Mutating a minibinder against a HicB-like antitoxin domain

The target is the HicB-like antitoxin of toxin-antitoxin system domain-containing protein from Candidatus Taylorbacteria.

Target sequence: MNDKILKKYRNLLPARVTVVTRKTKMGFIAEVKEFAYCFTQGRSFGELVEMLNDAIFTYLDIPEKYRGRLGIYLPEKAVSEFNRARTQEAFLELVKKPNISKSIFSRVSLVPA

Starting binder: MSKKDERWFRMTMIDPATGSRETVDVPADELDEYVEFNLDYLEEALESGDEDNRLHVIIKPVEPD

Here is the predicted structure of the unmutated complex.
Amino acid sequence: MNDKILKKYRNLLPARVTVVTRKTKMGFIAEVKEFAYCFTQGRSFGELVEMLNDAIFTYLDIPEKYRGRLGIYLPEKAVSEFNRARTQEAFLELVKKPNISKSIFSRVSLVPA
Amino acid sequence: MSKKDERWFRMTMIDPATGSRETVDVPADELDEYVEFNLDYLEEALESGDEDNRLHVIIKPVEPD
Repeated sequence: MNDKILKKYRNLLPARVTVVTRKTKMGFIAEVKEFAYCFTQGRSFGELVEMLNDAIFTYLDIPEKYRGRLGIYLPEKAVSEFNRARTQEAFLELVKKPNISKSIFSRVSLVPA
Repeated sequence: MSKKDERWFRMTMIDPATGSRETVDVPADELDEYVEFNLDYLEEALESGDEDNRLHVIIKPVEPD
């Protein structure tokens, strides 16, 4: 197995990235601030999250075959609010949608402990 | 000519739905202009209403070998 190679790619991946998102008429454009330049887009927030993950791994030249074992970047608010998705706090965040927002995306492991 | 930043940057536009890539190398002193152009293009692609027209723009320094 390629555990050394997987560890190498894991060490390239930041634990957190800062994402600046601009709302457009038809969707969102986002930049990953820790990279020199890494831009993507999406028509919905869910699609934007998918596109951000693909862009980050593509920026770092992570081979597709390892991506499933390296985790997924999710907004930190969405991770904690997923556990509390039934709460008023999630609703209040939806109401406060600025045209430009800055959020922290944390890499979450998909592999069970 | 300036010696301080003679680096080149590889700008890649990627269509993840098809895997299509377009790449151009730009010198450091033109980079800001190309970034702005590509951000405008991303917005145009999004505004086109074509549901398959989703793109990444990635720019990295070209590593000398």

All structures and effects here are computed predictions, and none has been confirmed by experiment.

Design 1 makes the binder mutations L46F, R54L and L55W. Helical L46 rests against target T24, M26, G27, F28 and R43. R54 lies on target E47 and M51, near the like charge of R43, and the L55 backbone hydrogen bonds to target T40. The predicted effect is negative. F46 shifts toward target I29, Q41 and G42, L54 adds packing on Q41 and R43, and the W55 backbone bonds to Q41 instead. The ring may fit poorly at 46, but the three mutations cannot be separated.

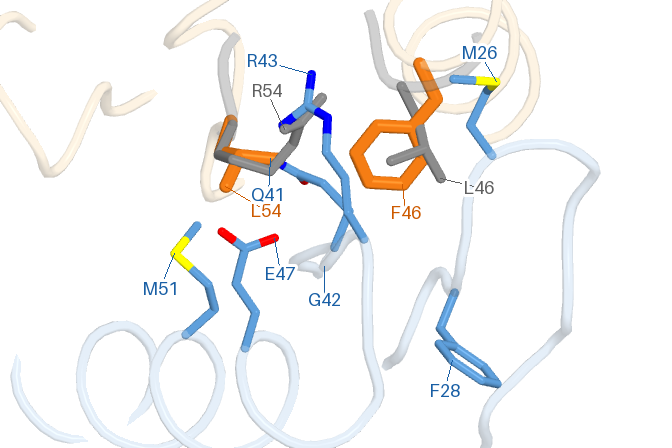
L46F and R54L near target M26, Q41, R43 and M51, with old side chains gray, new ones orange and target residues blue. Here and below, any dashes link polar atoms that lie close in one sampled model; a bond that most other predictions lack is treated as absent in the text.

Design 2 returns to the starting binder and introduces D15S, at a strand position with no lasting target contact. The modelled interface improves, and this becomes the best design so far. S15 makes no contact either, but neighbouring P16 now reaches target D54. Binder L46 trades target T24 for G42, and binder E47 loses its hydrogen bonds to the target backbone. The benefit appears to be indirect.

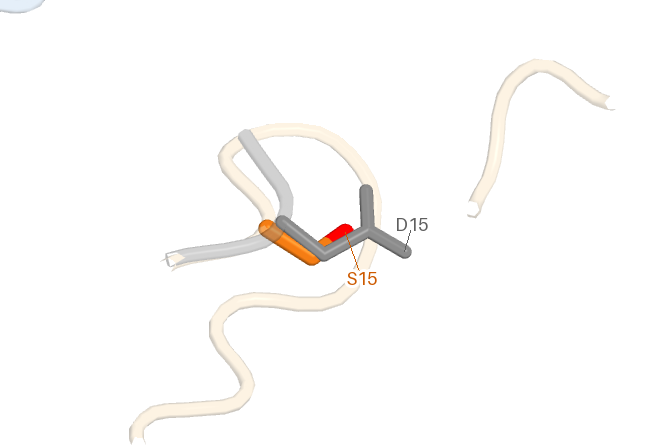
D15S, with no target residue near enough to draw.

Design 3 adds G49Y and L55Y, both in a binder loop. G49 grazes target R43, and the L55 backbone bonds to target T40 and Q41. The pair is predicted to strengthen binding and is carried forward. Y49 still only brushes R43, and Y55 keeps the backbone bond to Q41. Binder L42 and R54 now pack on target Q41, and binder H56 on T40, so the loop may seat its neighbours better against this target strand.

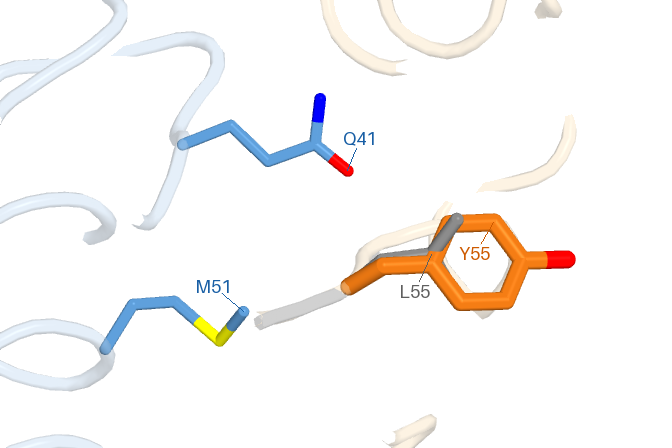
L55Y beside target Q41 and M51.

Design 4 combines E47Q, S48K and Y55I. Binder E47 lightly touches target M26 and R43, while the backbones of S48 and Y55 bond to target R43 and Q41, respectively. This is a much poorer predicted binder. Q47 packs on M26 and I55 keeps its bond, but K48 loses hold of the target. Binder L42 also loses its backbone bond to Q41, and L46 leaves target G27 and G42. A lysine near R43 could be repelled, though its role is not isolated.

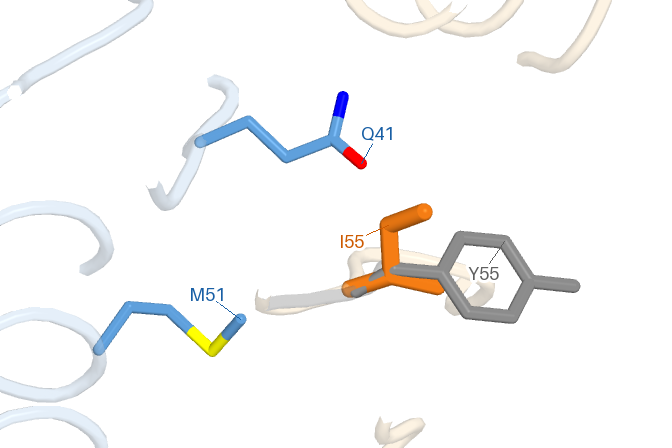
Y55I beside target Q41 and M51.

Design 5 tries E47F alone, replacing the binder glutamate that skims target M26 and R43. The mutation is predicted to destabilize the complex greatly. F47 packs on target M26, G27, I29 and Q41, but binder L39 leaves F39, and L42 loses I29 and its bond to Q41. The ring probably wins its contacts by displacing the helix.

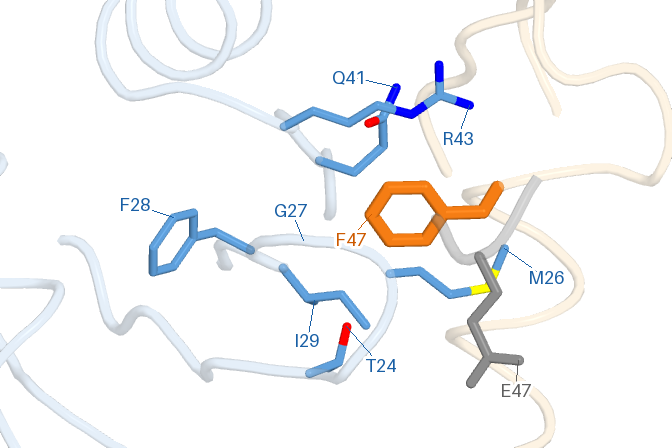
E47F near target M26, G27, I29 and Q41, with the old binder laid onto the new pose.

Design 6 brings K4I, V35I and N53A to the best design so far, design 3. Binder K4 has no stable target contact, helical V35 sits on target Y37 and F39, and N53 grazes target Q41. The result is a better predicted binder, and all three mutations are kept. Each new residue has the same partners as the old one. The larger I35 may fill the space against the two aromatic rings more fully, but the contacts do not establish the cause.

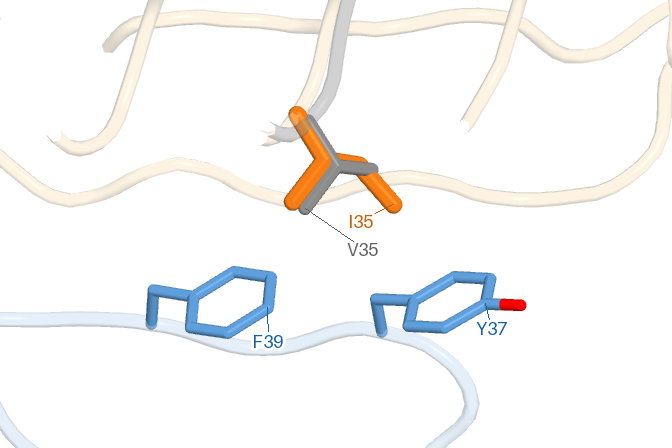
V35I against target Y37 and F39.

Design 7 carries L31K and E51T. Binder L31 leans on target Y37, and E51 has only a glancing contact with target E47. Predicted binding is about the same, so design 6 stays. K31 keeps the packing and adds a hydrogen bond to Y37, while T51 remains peripheral. The long hydrocarbon stem of lysine may stand in for leucine.

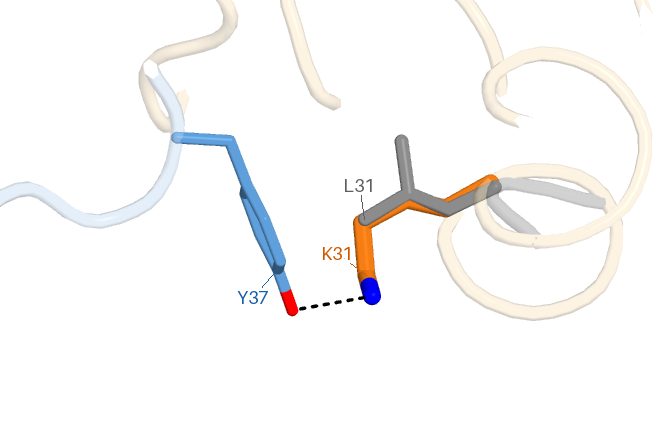
L31K next to target Y37.

Design 8 pairs E43Q with R54L. Binder E43 forms a salt bridge with target R22 and packs on T24. R54 lies across target Q41, R43, E47 and M51, and now has a salt bridge with that E47. The modelled interface deteriorates. Q43 only skims its neighbours, and L54 no longer reaches M51. Both salt bridges are gone, which likely outweighs any relief from removing a positive charge beside target R43.

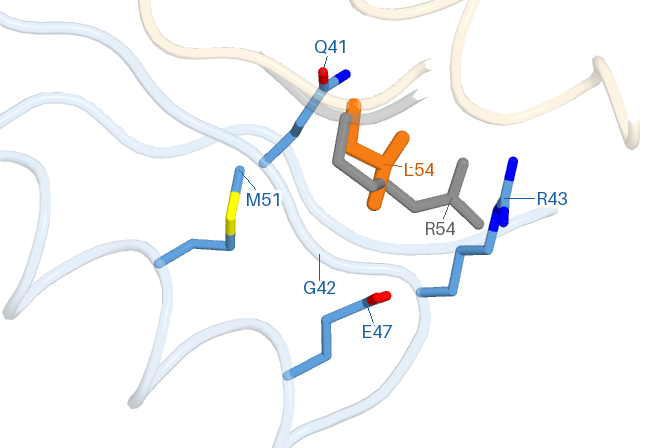
R54L among target Q41, R43, E47 and M51.

Design 9 introduces L46I and S48N. Binder L46 nestles against target G27, Q41, G42 and R43, with a backbone bond to R43, which S48 touches lightly. The predicted effect is strongly negative. I46 keeps the bond and picks up M26 but loses both glycines, and N48 has no lasting contact. Leucine's shape may suit the surface over these glycines better than a side chain that branches near the backbone, although S48N could also contribute.

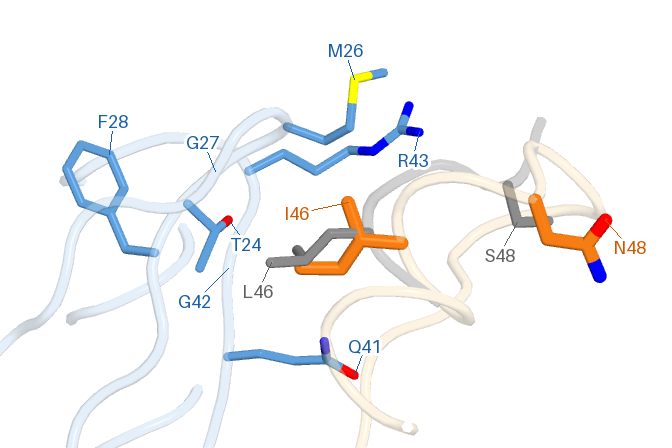
L46I and S48N near target M26, G27, G42 and R43.

Design 10 tests I35T and I59V. Binder I35 covers target Y37 and F39, while strand residue I59 packs on Y37 and pairs with its backbone. These mutations are predicted to weaken binding. T35 retains only F39, V59 keeps both kinds of contact, and binder D32 gains a hydrogen bond to Y37. Two smaller side chains, one of them polar, probably cover the aromatic patch less well.

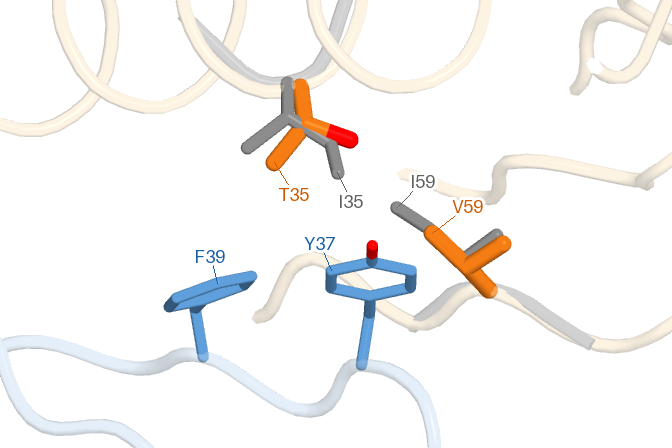
I35T and I59V against target Y37 and F39.

Design 11 makes the single mutation E47A, at a binder residue that now packs on target M26. The predicted effect is neutral, and the mutation is not kept. A47 only brushes target M26 and R43. The glutamate seems dispensable, which suggests that the trouble with phenylalanine was its bulk rather than the lost charge.

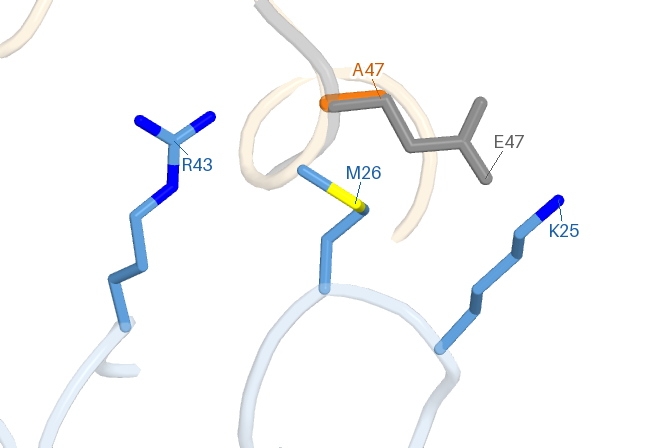
E47A near target K25, M26 and R43.

Design 12 combines E43D and L46P. Binder E43 holds the salt bridge to target R22, and L46 fills the site by target G27 and G42. Predicted binding weakens sharply. D43 makes no salt bridge, P46 merely grazes target M26, and binder L42 loses its backbone bond to Q41. Aspartate is probably too short to reach R22, and proline may distort the helix as well as removing leucine's packing.

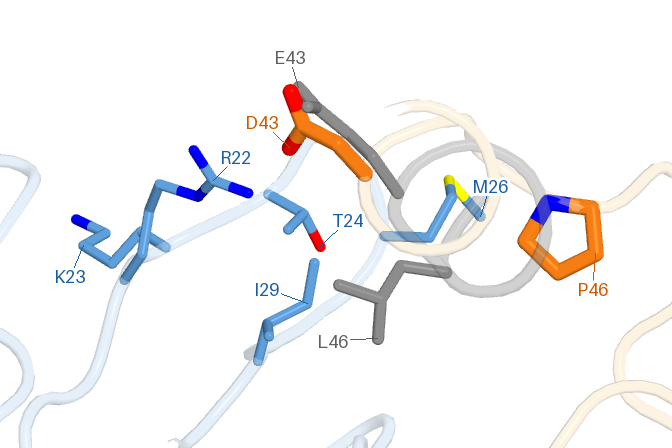
E43D and L46P near target R22, T24 and M26, with the old binder laid onto the new pose.

Design 13 places V24E in a binder strand, where valine has no stable contact with the target. The modelled interface is essentially unchanged, and design 6 remains the reference. E24 also finds no partner, so the added charge seems to lie outside the binding site.

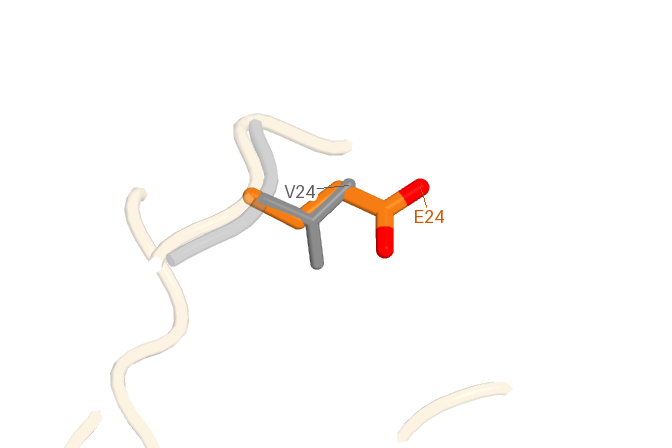
V24E, with no target residue close enough to show.

Design 14 changes three binder residues that do not engage the target, through D5E, E6N and Y34A. It is neither a better nor a poorer predicted binder, and is set aside. The replacements make no lasting contacts. Although position 34 adjoins I35, its ring appears unnecessary for the interface.

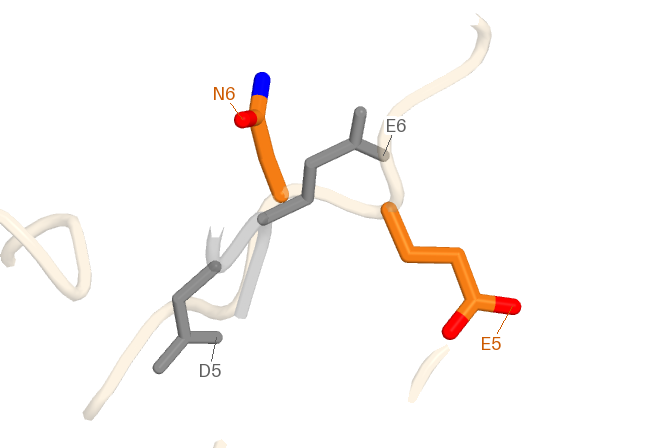
D5E and E6N, with the old binder laid onto the new pose and no target residue in range.

Design 15 uses F37G to remove a helical binder side chain that has no steady partner on the target. Predicted binding holds level, and the mutation is not adopted. G37 makes no contact either. Glycine generally weakens helices, so this result need not mean that the free binder would fold as well.

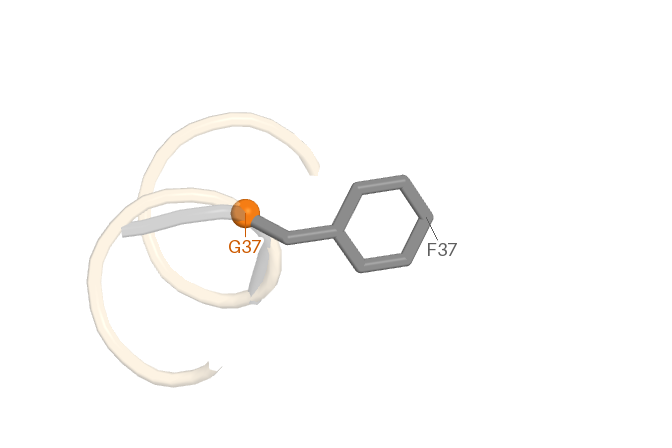
F37G, with no target residue nearby to draw.

Design 16 tries Y55T, where the binder backbone bonds to target Q41. The predicted stability of the complex hardly changes, so tyrosine stays. T55 preserves the bond, as tryptophan and isoleucine did. This position seems to act through its backbone, and the tyrosine ring is unlikely to be what sustains the gain from design 3.

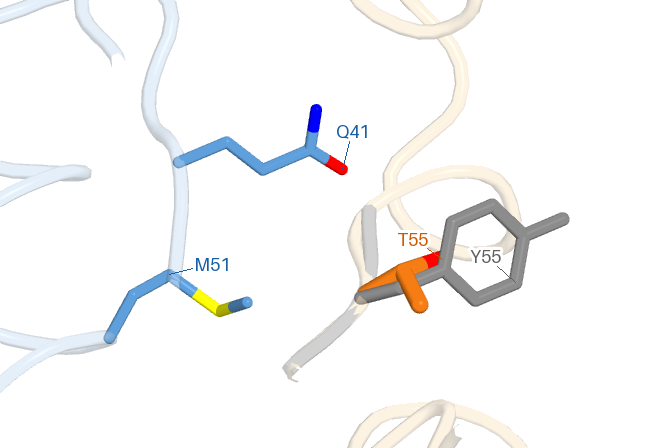
Y55T beside target Q41 and M51.

Design 17 makes K3E, M11V and E22T, at binder loop and strand positions with no lasting target contact. There is no appreciable predicted effect. The new residues also stay clear of the target, which probably explains why even a charge reversal is tolerated.

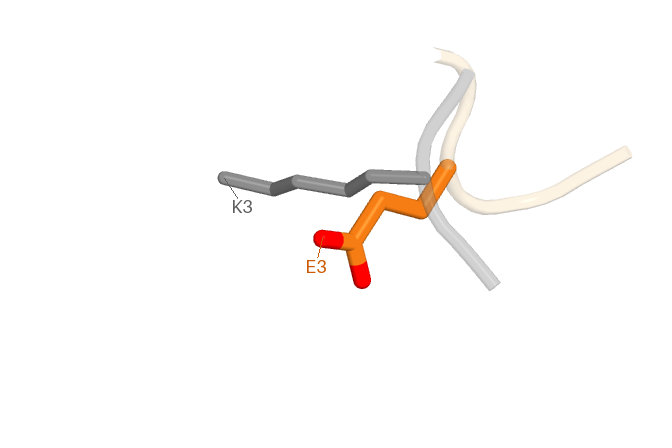
K3E, with no target residue within drawing range.

The best design overall is design 6, carrying K4I, D15S, V35I, G49Y, N53A and L55Y. It is a far better predicted binder than the start, and its interface is modelled with confidence.

Final binder: MSKIDERWFRMTMISPATGSRETVDVPADELDEYIEFNLDYLEEALESYDEDARYHVIIKPVEPD

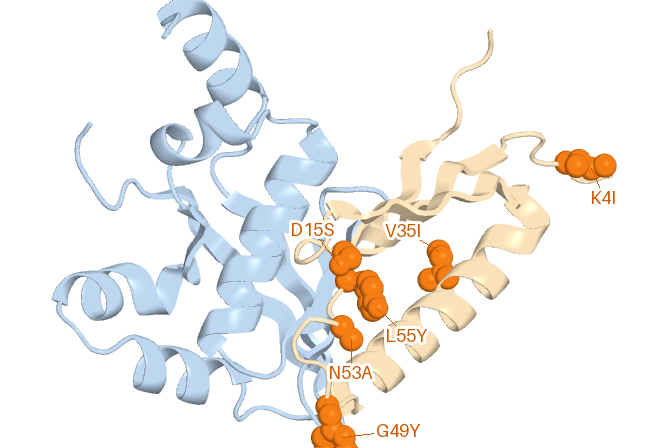
The final complex, with the target pale blue, the binder pale orange and side chains that differ from the start as orange spheres.

The predictions favor a binder that lays a strand along the target's strand, with the backbones of binder V57 and I59 pairing with target F39 and Y37. Around this pairing, binder H56 hydrogen bonds to target T40 and D54, I58 packs on T58 and Y59, and K60 forms a salt bridge with D61. These three residues and V57 were never mutated, so their roles rest on the model's contacts alone.

Target Y37 and F39 appear to want hydrophobic cover, supplied by binder I35, L39 and I59, while position 31 tolerates lysine. The favored binder also has leucine at 46 over target G27 and G42, backbone bonds to target Q41 and R43, a glutamate at 43 long enough to reach target R22, and arginine at 54 facing target E47. Most of these preferences are inferred from combined mutations.

The predictions argue against a bulky ring at binder 47, proline or other replacements for L46, removing the salt bridges, and shrinking the side chains over the aromatic patch. Both designs that replace S48 also fare much worse. Positions away from the target are mostly tolerant, though D15S shows that one can still improve the modelled interface.